# Nanobody replacements against an Alicyclobacillus DUF5348 domain-containing protein

Target, a DUF5348 domain-containing protein from Alicyclobacillus: MTRRAAKRGTLRYDRQWDRFSVQCGDDSVSLHCGEEIGLRIGRQFVWGRLEVDMAGSWCIIFPGSTDGKSTVLTLRTAGTYDAKIYL

Starting nanobody, numbered sequentially along the chain: EVQLVESGGGLVQPGGSLRLSCAASGRTFDISEVGWFRQAPGQEREFVALIFLDSGYTDYSDSAKGRFTISRDNAKNTVYLQMNSLKPEDTGVYFCAAKGYSDGGKEYWGQGTQVTVSS

Structure prediction before any mutation:
């Protein structure tokens, strides 16, 4: 058996459940803070941690590289994103 | 399919407590999370709390934080909402809902249980 690979899907905000979820084919996966998520930026998937900031906005925190500073991308609740998750 | 039945609602004075139960039956193996929602007359239904059944992770609305606790009984297919320090604005019909992994995240809803907080 091979190890489970990341599944690709569509990341979108669910207003009723007040959180983002990823639709992977026929499966739907709701997310919470602290989960690892890969977001497509350009032609690559960049992996970070899903969080909610102090203002209540959902964001992905990407680890810093050369300067040690993390990059934060605030997710738009009206947005649709191409993403990967581990199940 | 999955059937959900809420219980535990009632009339309580401000500052009081109630514990709601959501009993699930049927093919419950597909359920990934259970949530509590509430609806006051003339208002949209609003999220109150949820629990992820695999991890046990919980989350709450701003109005519920610090006062309500969602939990589950591992043995009984039952999710609870403990409501403390109740206020008149907590009055409404409380629904439990379950969301599955498959079928595009199919949702199952209970019939609702009335909670009334009044002096």
């Amino acid at each position: 058996m091979t190890r489970r690979a990341a599944k690709r899907g569509t990341l979108r905000y669910d207003r009723q459940w007040d959180r983002f979820s990823v639709q992977c084919g026929d499966d739907s996966v709701s997310l919470h803070c602290g989960e690892e998520i890969g977001l497509r930026i350009g032609r690559q998937f960049v992996w970070g941690r899903l969080e909610v900031d102090m203002a209540g906005s959902w964001c992905i925190i990407f680890p810093g590289s050369t300067d040690g500073k993390s990059t934060v991308l605030t997710l738009r609740t009206a947005g649709t994103y191409d993403a990967k998750i581990y199940l | 399919e999955v059937q959900l039945v809420e219980s535990g609602g009632g009339l309580v004075q401000p500052g009081g407590s109630l514990r709601l139960s959501c009993a699930a039956s049927g093919r419950t193996f597909d359920i990934s999370e259970v949530g509590w929602f509430r609806q006051a007359p003339g208002q949209e239904r609003e999220f109150v709390a949820l629990i992820f059944l695999d991890s046990g992770y919980t989350d709450y609305s701003d109005s519920a934080k610090g006062r309500f606790t969602i939990s589950r009984d591992n043995a009984k297919n039952t999710v609870y909402l403990q409501m403390n320090s109740l206020k008149p604005e907590d009055t409404g019909v409380y629904f439990c809902a379950a969301k599955g992994y498959s079928d595009g995240g199919k949702e199952y809803w209970g019939q609702g249980t009335q909670v009334t907080v009044s002096s």

All structures and outcomes described here were predicted by a model, and none was measured experimentally.

## Round 1: Y57->F, A97->L, S102->Y, G104->K

With Y57->F, A97->L, S102->Y and G104->K, the nanobody ranked far below the starting design, which was retained. Originally, Y57 in CDR2 lay against target H32, while in CDR3, A97 touched target W17 and G104 made a backbone hydrogen bond with target D26. The variant could not be placed reliably, leaving the cause unresolved.

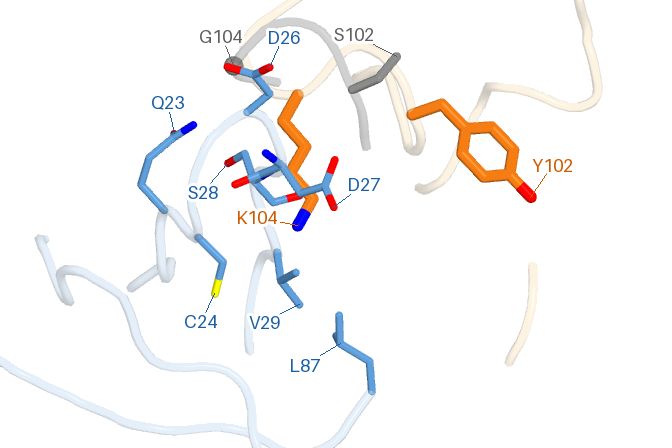
G104->K and S102->Y overlaid on the earlier pose near target D26, D27 and S28, with old side chains gray, new ones orange and target residues blue. Only one of the repeated predictions is pictured each time, with dashes for its possible hydrogen bonds; a bond that most other predictions lack is treated as absent in the text.

## Round 2: L50->D

The CDR2 replacement L50->D gave a better predicted binder and was carried forward. Leucine had contacted target W17 and R19; aspartate kept only W17. The binder's E33 replaced D59 as the salt-bridge partner of R19, and S55 gained a hydrogen bond to target H32, although K99 lost its pairing with target D14. A negative side chain may have suited the surroundings of the positive R19.

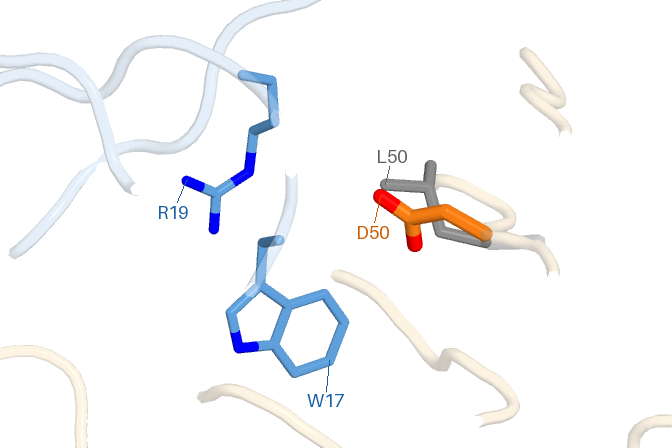
L50->D with target W17 and R19.

## Round 3: Y101->I, G105->N

Combining Y101->I and G105->N in CDR3 sharply reduced predicted binding, so the round 2 design stayed. N105 reached target D27, but position 101 lost its backbone hydrogen bond to target S28, and the binder's K99 also released S28. The loop may have shifted off this target strand.

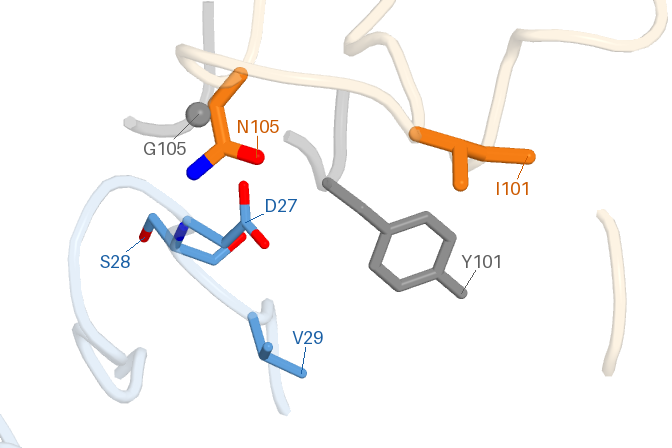
G105->N and Y101->I with target D27, S28 and V29.

## Round 4: F52->L, Y57->R

The CDR2 pair F52->L and Y57->R ranked much lower than the best design so far and was dropped. F52 had covered target S30, L31 and H32, and Y57 had rested on target H32 and C33. No dependable complex emerged, possibly because both aromatic rings serving this patch were gone.

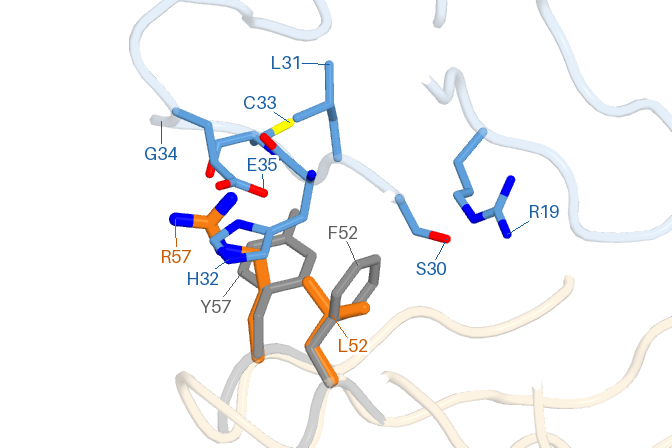
F52->L and Y57->R overlaid on the earlier pose near target S30, L31, H32 and C33.

## Round 5: D54->R

On its own, D54->R in CDR2 made a far poorer predicted binder and was not kept. Aspartate had no consistent target partner, and arginine only grazed target E35. The binder's D50 paired with target R19 and K99 with target D14, while F47 left target W17. These mixed changes did not explain the drop.

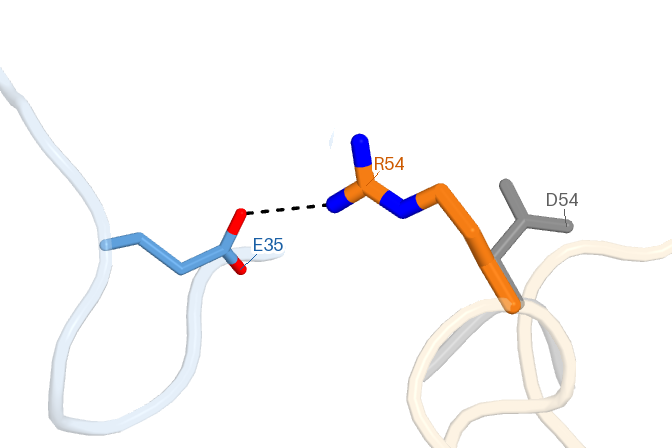
D54->R with target E35.

## Round 6: S55->D, Y101->I, S102->T, E107->T

Together, S55->D, Y101->I, S102->T and E107->T improved predicted binding, producing the new best design so far. In CDR2, D55 preserved the hydrogen bond to target H32. In CDR3, I101 kept the backbone bond to target S28, and T102 remained peripheral. T107 gave up a hydrogen bond to target Q16 but still held W17, and it removed a negative charge beside target D14. The binder's D50 and D59 both paired with target R19. Better charge matching was plausible, but no single replacement could be credited.

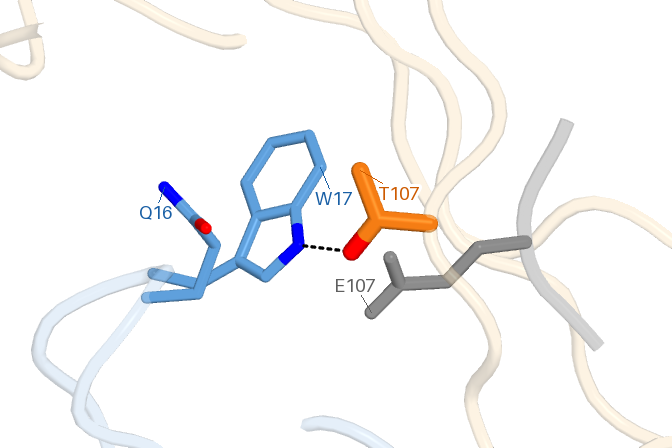
E107->T with target Q16 and W17.

## Round 7: D50->V, D54->R

The variant carrying D50->V and D54->R ranked higher, and both replacements were adopted. V50 gave up the salt bridge to target R19 but offered a nonpolar surface to the ring of target W17. R54 now formed a salt bridge with target E35, hydrogen-bonded to the S30 backbone and lay against L87. Given round 5, arginine's value apparently depended on context, perhaps on V50 or on the neighboring D55, which now sat near the like-charged target E35.

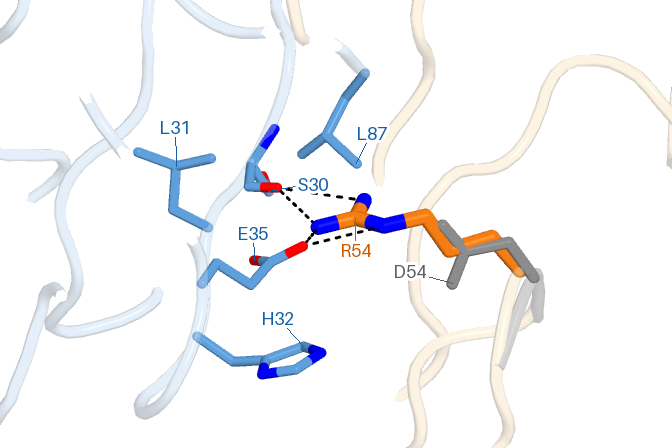
D54->R with target S30, E35 and L87.

## Round 8: V50->I, R54->Q

Predicted binding fell steeply with V50->I and R54->Q, and the round 7 design stood. I50 still touched target W17, but the shorter, uncharged Q54 kept none of arginine's contacts with target S30, E35 and L87. The binder's D59 also lost target R19. Position 54 was the likelier cause, though it was not isolated.

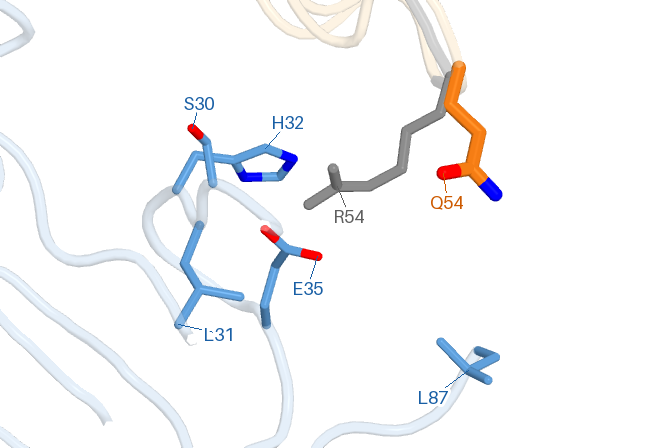
R54->Q with target S30, E35 and L87.

## Round 9: T107->S

T107->S left predicted binding essentially unchanged, and threonine was retained. Serine kept the hydrogen bond from CDR3 to target W17 but no longer packed against it, suggesting that threonine's methyl group contributed little.

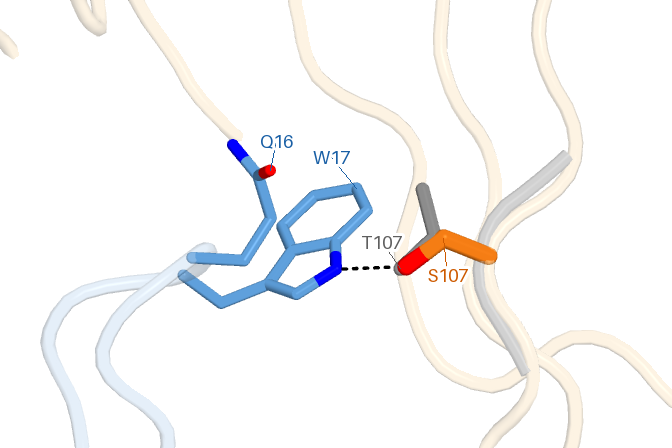
T107->S with target Q16 and W17.

## Round 10: V50->Q, F52->Y, D55->Y, I101->L

A much poorer predicted binder resulted from V50->Q, F52->Y, D55->Y and I101->L, and all were discarded. The original residues had engaged target W17, R19, D27, S28 and the S30 to H32 stretch. CDR2 may not have accommodated the added polar groups and bulk, but the modelled complex was too uncertain to tell.

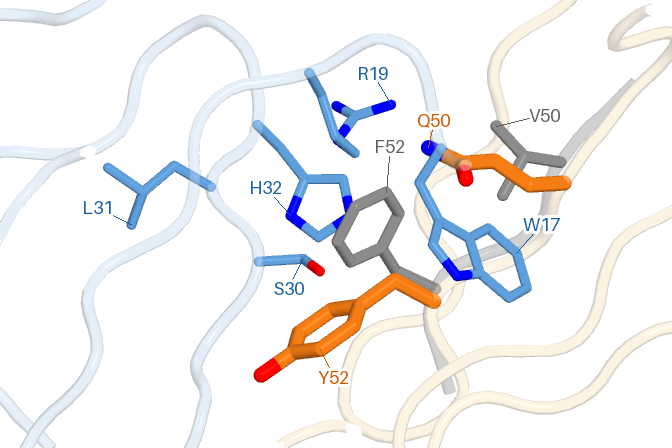
F52->Y and V50->Q with target W17, R19, S30 and H32.

## Round 11: Y57->M, A97->V, K99->Y, G104->Y

The set Y57->M, A97->V, K99->Y and G104->Y ranked far lower and was not adopted. In CDR3, K99 had paired with target D14, leaned on W17 and hydrogen-bonded to S30. Tyrosine could not supply that positive charge, but without a credible binding arrangement the other replacements remained equally suspect.

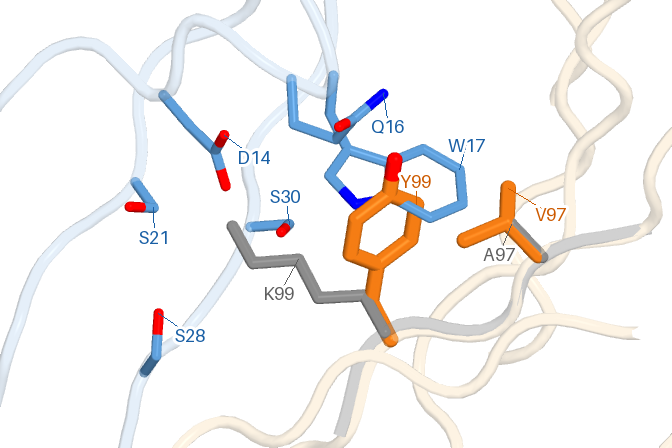
K99->Y and A97->V overlaid on the earlier pose near target D14, W17 and S30.

## Round 12: E33->R, D55->E, Y57->M, I101->L

Introducing E33->R, D55->E, Y57->M and I101->L greatly reduced predicted binding, so none was kept. E33 in CDR1 had touched target W17 and hydrogen-bonded to target S30. Reversing its charge near target R19 could have been repulsive, although the model settled on no clear placement.

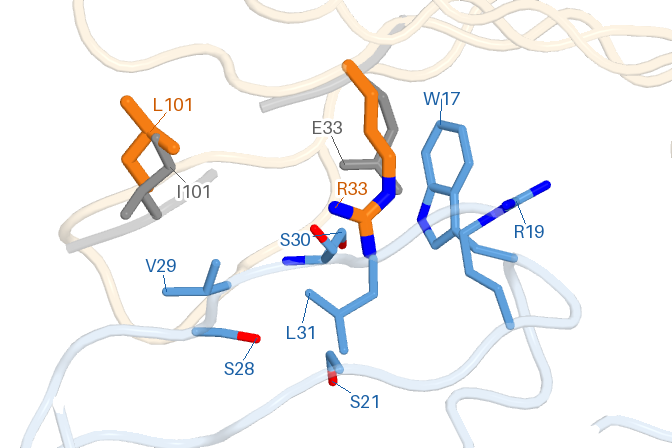
E33->R and I101->L overlaid on the earlier pose near target W17, R19, S28 and S30.

## Round 13: A97->P

With A97->P, the nanobody ranked about level with the best design so far, and alanine stayed. At the base of CDR3, the compact, nonpolar proline touched target W17 as alanine had. The binder's D59 lost its salt bridge to target R19 at no evident cost.

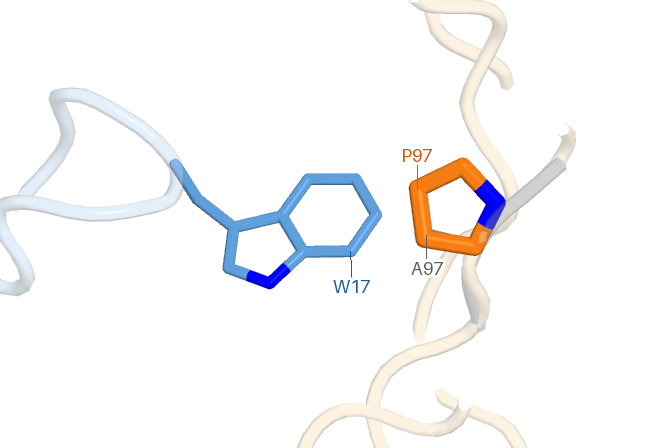
A97->P with target W17.

## Round 14: I101->R

I101->R made little difference to predicted binding and was not carried forward. Arginine preserved the backbone bond to target S28, adding a salt bridge to target D27 and a hydrogen bond to the L87 backbone. It also approached the positive target K7, which may have offset those gains.

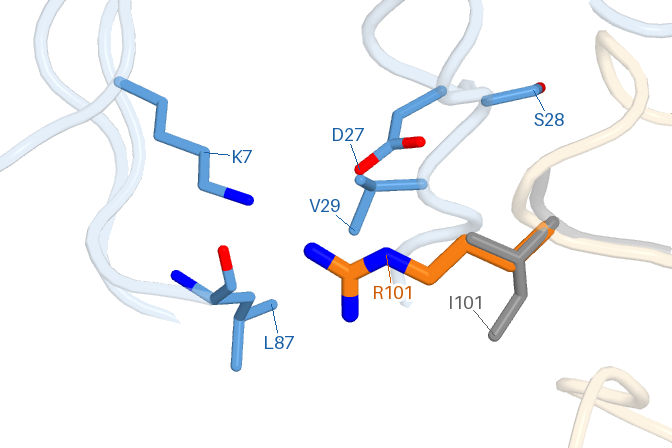
I101->R with target K7, D27, S28 and L87.

## Round 15: D55->G, I101->V

The pair D55->G and I101->V ranked much lower and was set aside. V101 reproduced isoleucine's contacts with target D27 and S28. G55, however, lost target H32, and the binder's R54 disengaged from target S30, E35 and L87. This suggested that D55 had helped position the CDR2 loop.

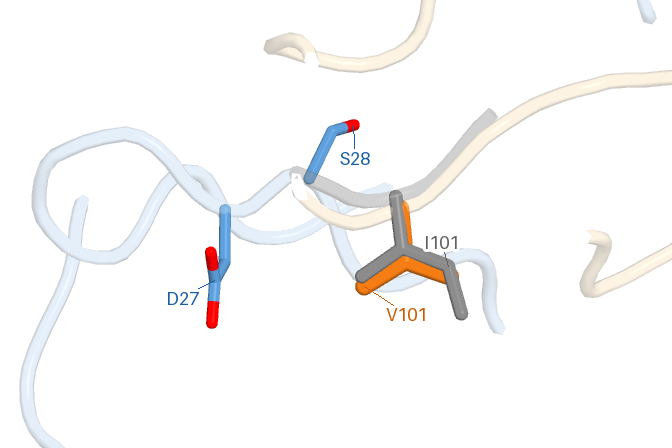
I101->V with target D27 and S28.

## Round 16: D103->N, G105->F

After D103->N and G105->F, predicted binding was strongly reduced, and neither replacement was retained. N103 gained a backbone hydrogen bond to target D26, while position 105 went from brushing target S28 to brushing Q23. The contacts did not account for the result; CDR3 may have needed glycine's flexibility.

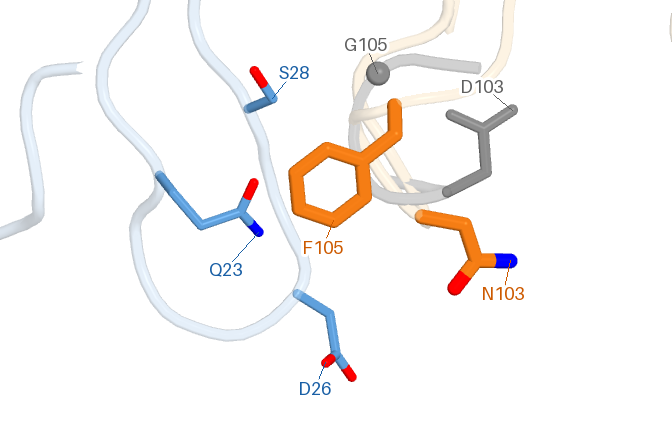
G105->F and D103->N with target Q23, D26 and S28.

## Round 17: Y57->F, D59->R, G104->S, G105->H

Y57->F, D59->R, G104->S and G105->H yielded a far poorer predicted binder, leaving the round 7 design in place. F57 kept target H32 and added C33. R59 traded target R19 for a salt bridge with D18 and contacts with W17 and W58. In CDR3, S104 touched target S28 but lost the backbone bond to D26, and H105 found no stable partner. Removing both glycines may have outweighed the new contacts.

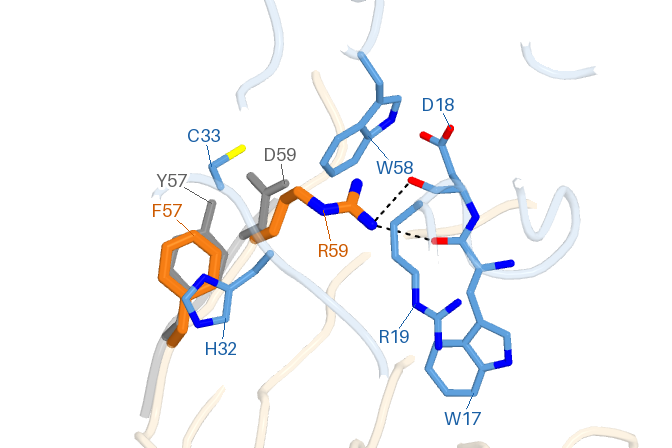
D59->R and Y57->F with target D18, R19, H32 and W58.

## Round 18: F52->D, R54->L, K99->R, G105->L

The combination F52->D, R54->L, K99->R and G105->L ranked far lower and was discarded. It removed the ring covering target R19 and S30 to H32, along with the charge paired with target E35. Either loss could have mattered, but no trustworthy complex was obtained.

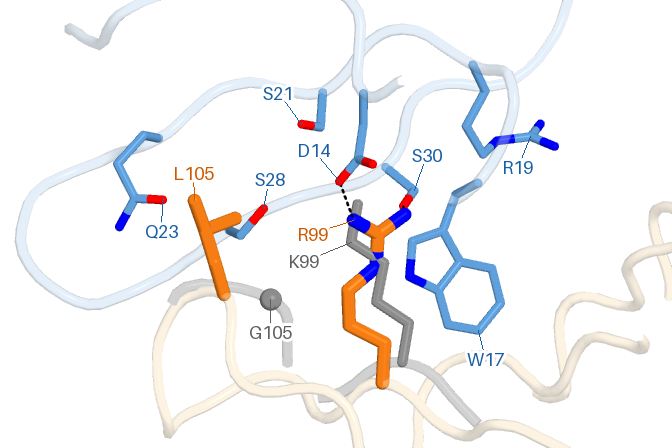
K99->R and G105->L with target D14, W17, S28 and S30.

## Round 19: S32->L, I101->R

Predicted binding was reduced by S32->L with I101->R, and the pair was not kept. In CDR1, serine had skimmed target S30, and leucine only skimmed S28 to S30. R101 held target D27 and S28 without the salt bridge seen in round 14. Because I101->R alone had been neutral, the bulkier L32 was the probable cause.

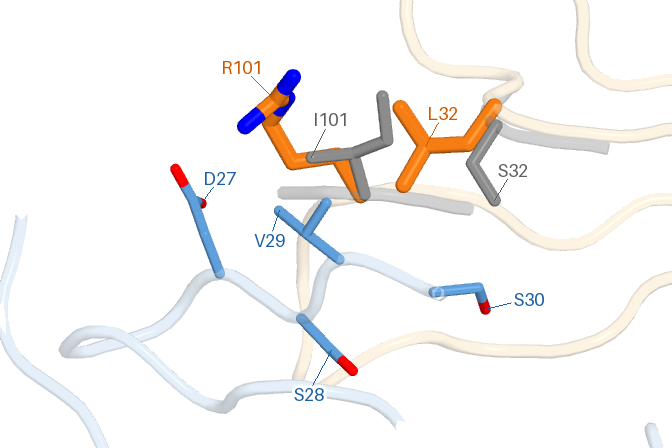
I101->R and S32->L with target D27, S28, V29 and S30.

## The final design

The round 7 design was the best overall, ranking far above the start with a confidently predicted interface. It carried L50->V, D54->R, S55->D, Y101->I, S102->T and E107->T.

Final sequence: EVQLVESGGGLVQPGGSLRLSCAASGRTFDISEVGWFRQAPGQEREFVAVIFLRDGYTDYSDSAKGRFTISRDNAKNTVYLQMNSLKPEDTGVYFCAAKGITDGGKTYWGQGTQVTVSS

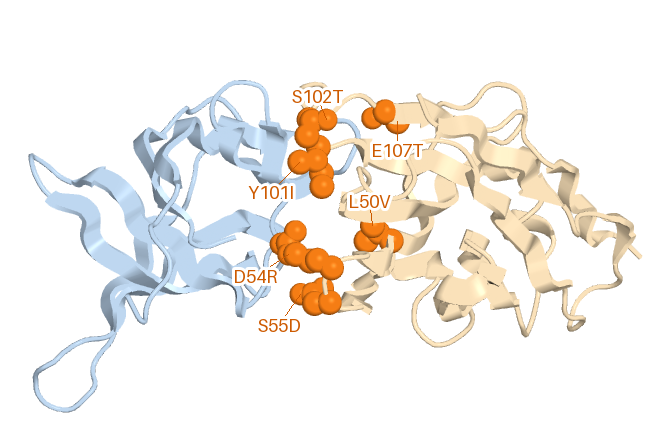
The final complex, with the target pale blue, the binder pale orange and side chains that differ from the start as orange spheres.

## What the target wants from a binder

The predictions favored enclosing target W17 with the binder's E33, F37, V50, A97, K99 and T107, with W109 against target Q16. Compact side chains served at positions 50, 97 and 107, and proline at 97 or serine at 107 was tolerated. K99 supplied a positive partner for target D14, and D59 a negative one for target R19, though the latter pairing appeared dispensable.

Around target S30 to E35, the predictions favored aromatic F52 and Y57, D55 hydrogen-bonded to target H32, and a long, positive R54 reaching target E35. That arginine was favored only in a design that also carried V50 and D55.

Along target D26 to S28, the preferred contacts were backbone hydrogen bonds from binder positions 101 and 104, with either isoleucine or arginine accepted at 101. The predictions argued against bulk at binder position 32 and against replacing F52, Y57, G104 or G105. Every variant altering these ranked lower, although each also carried other replacements.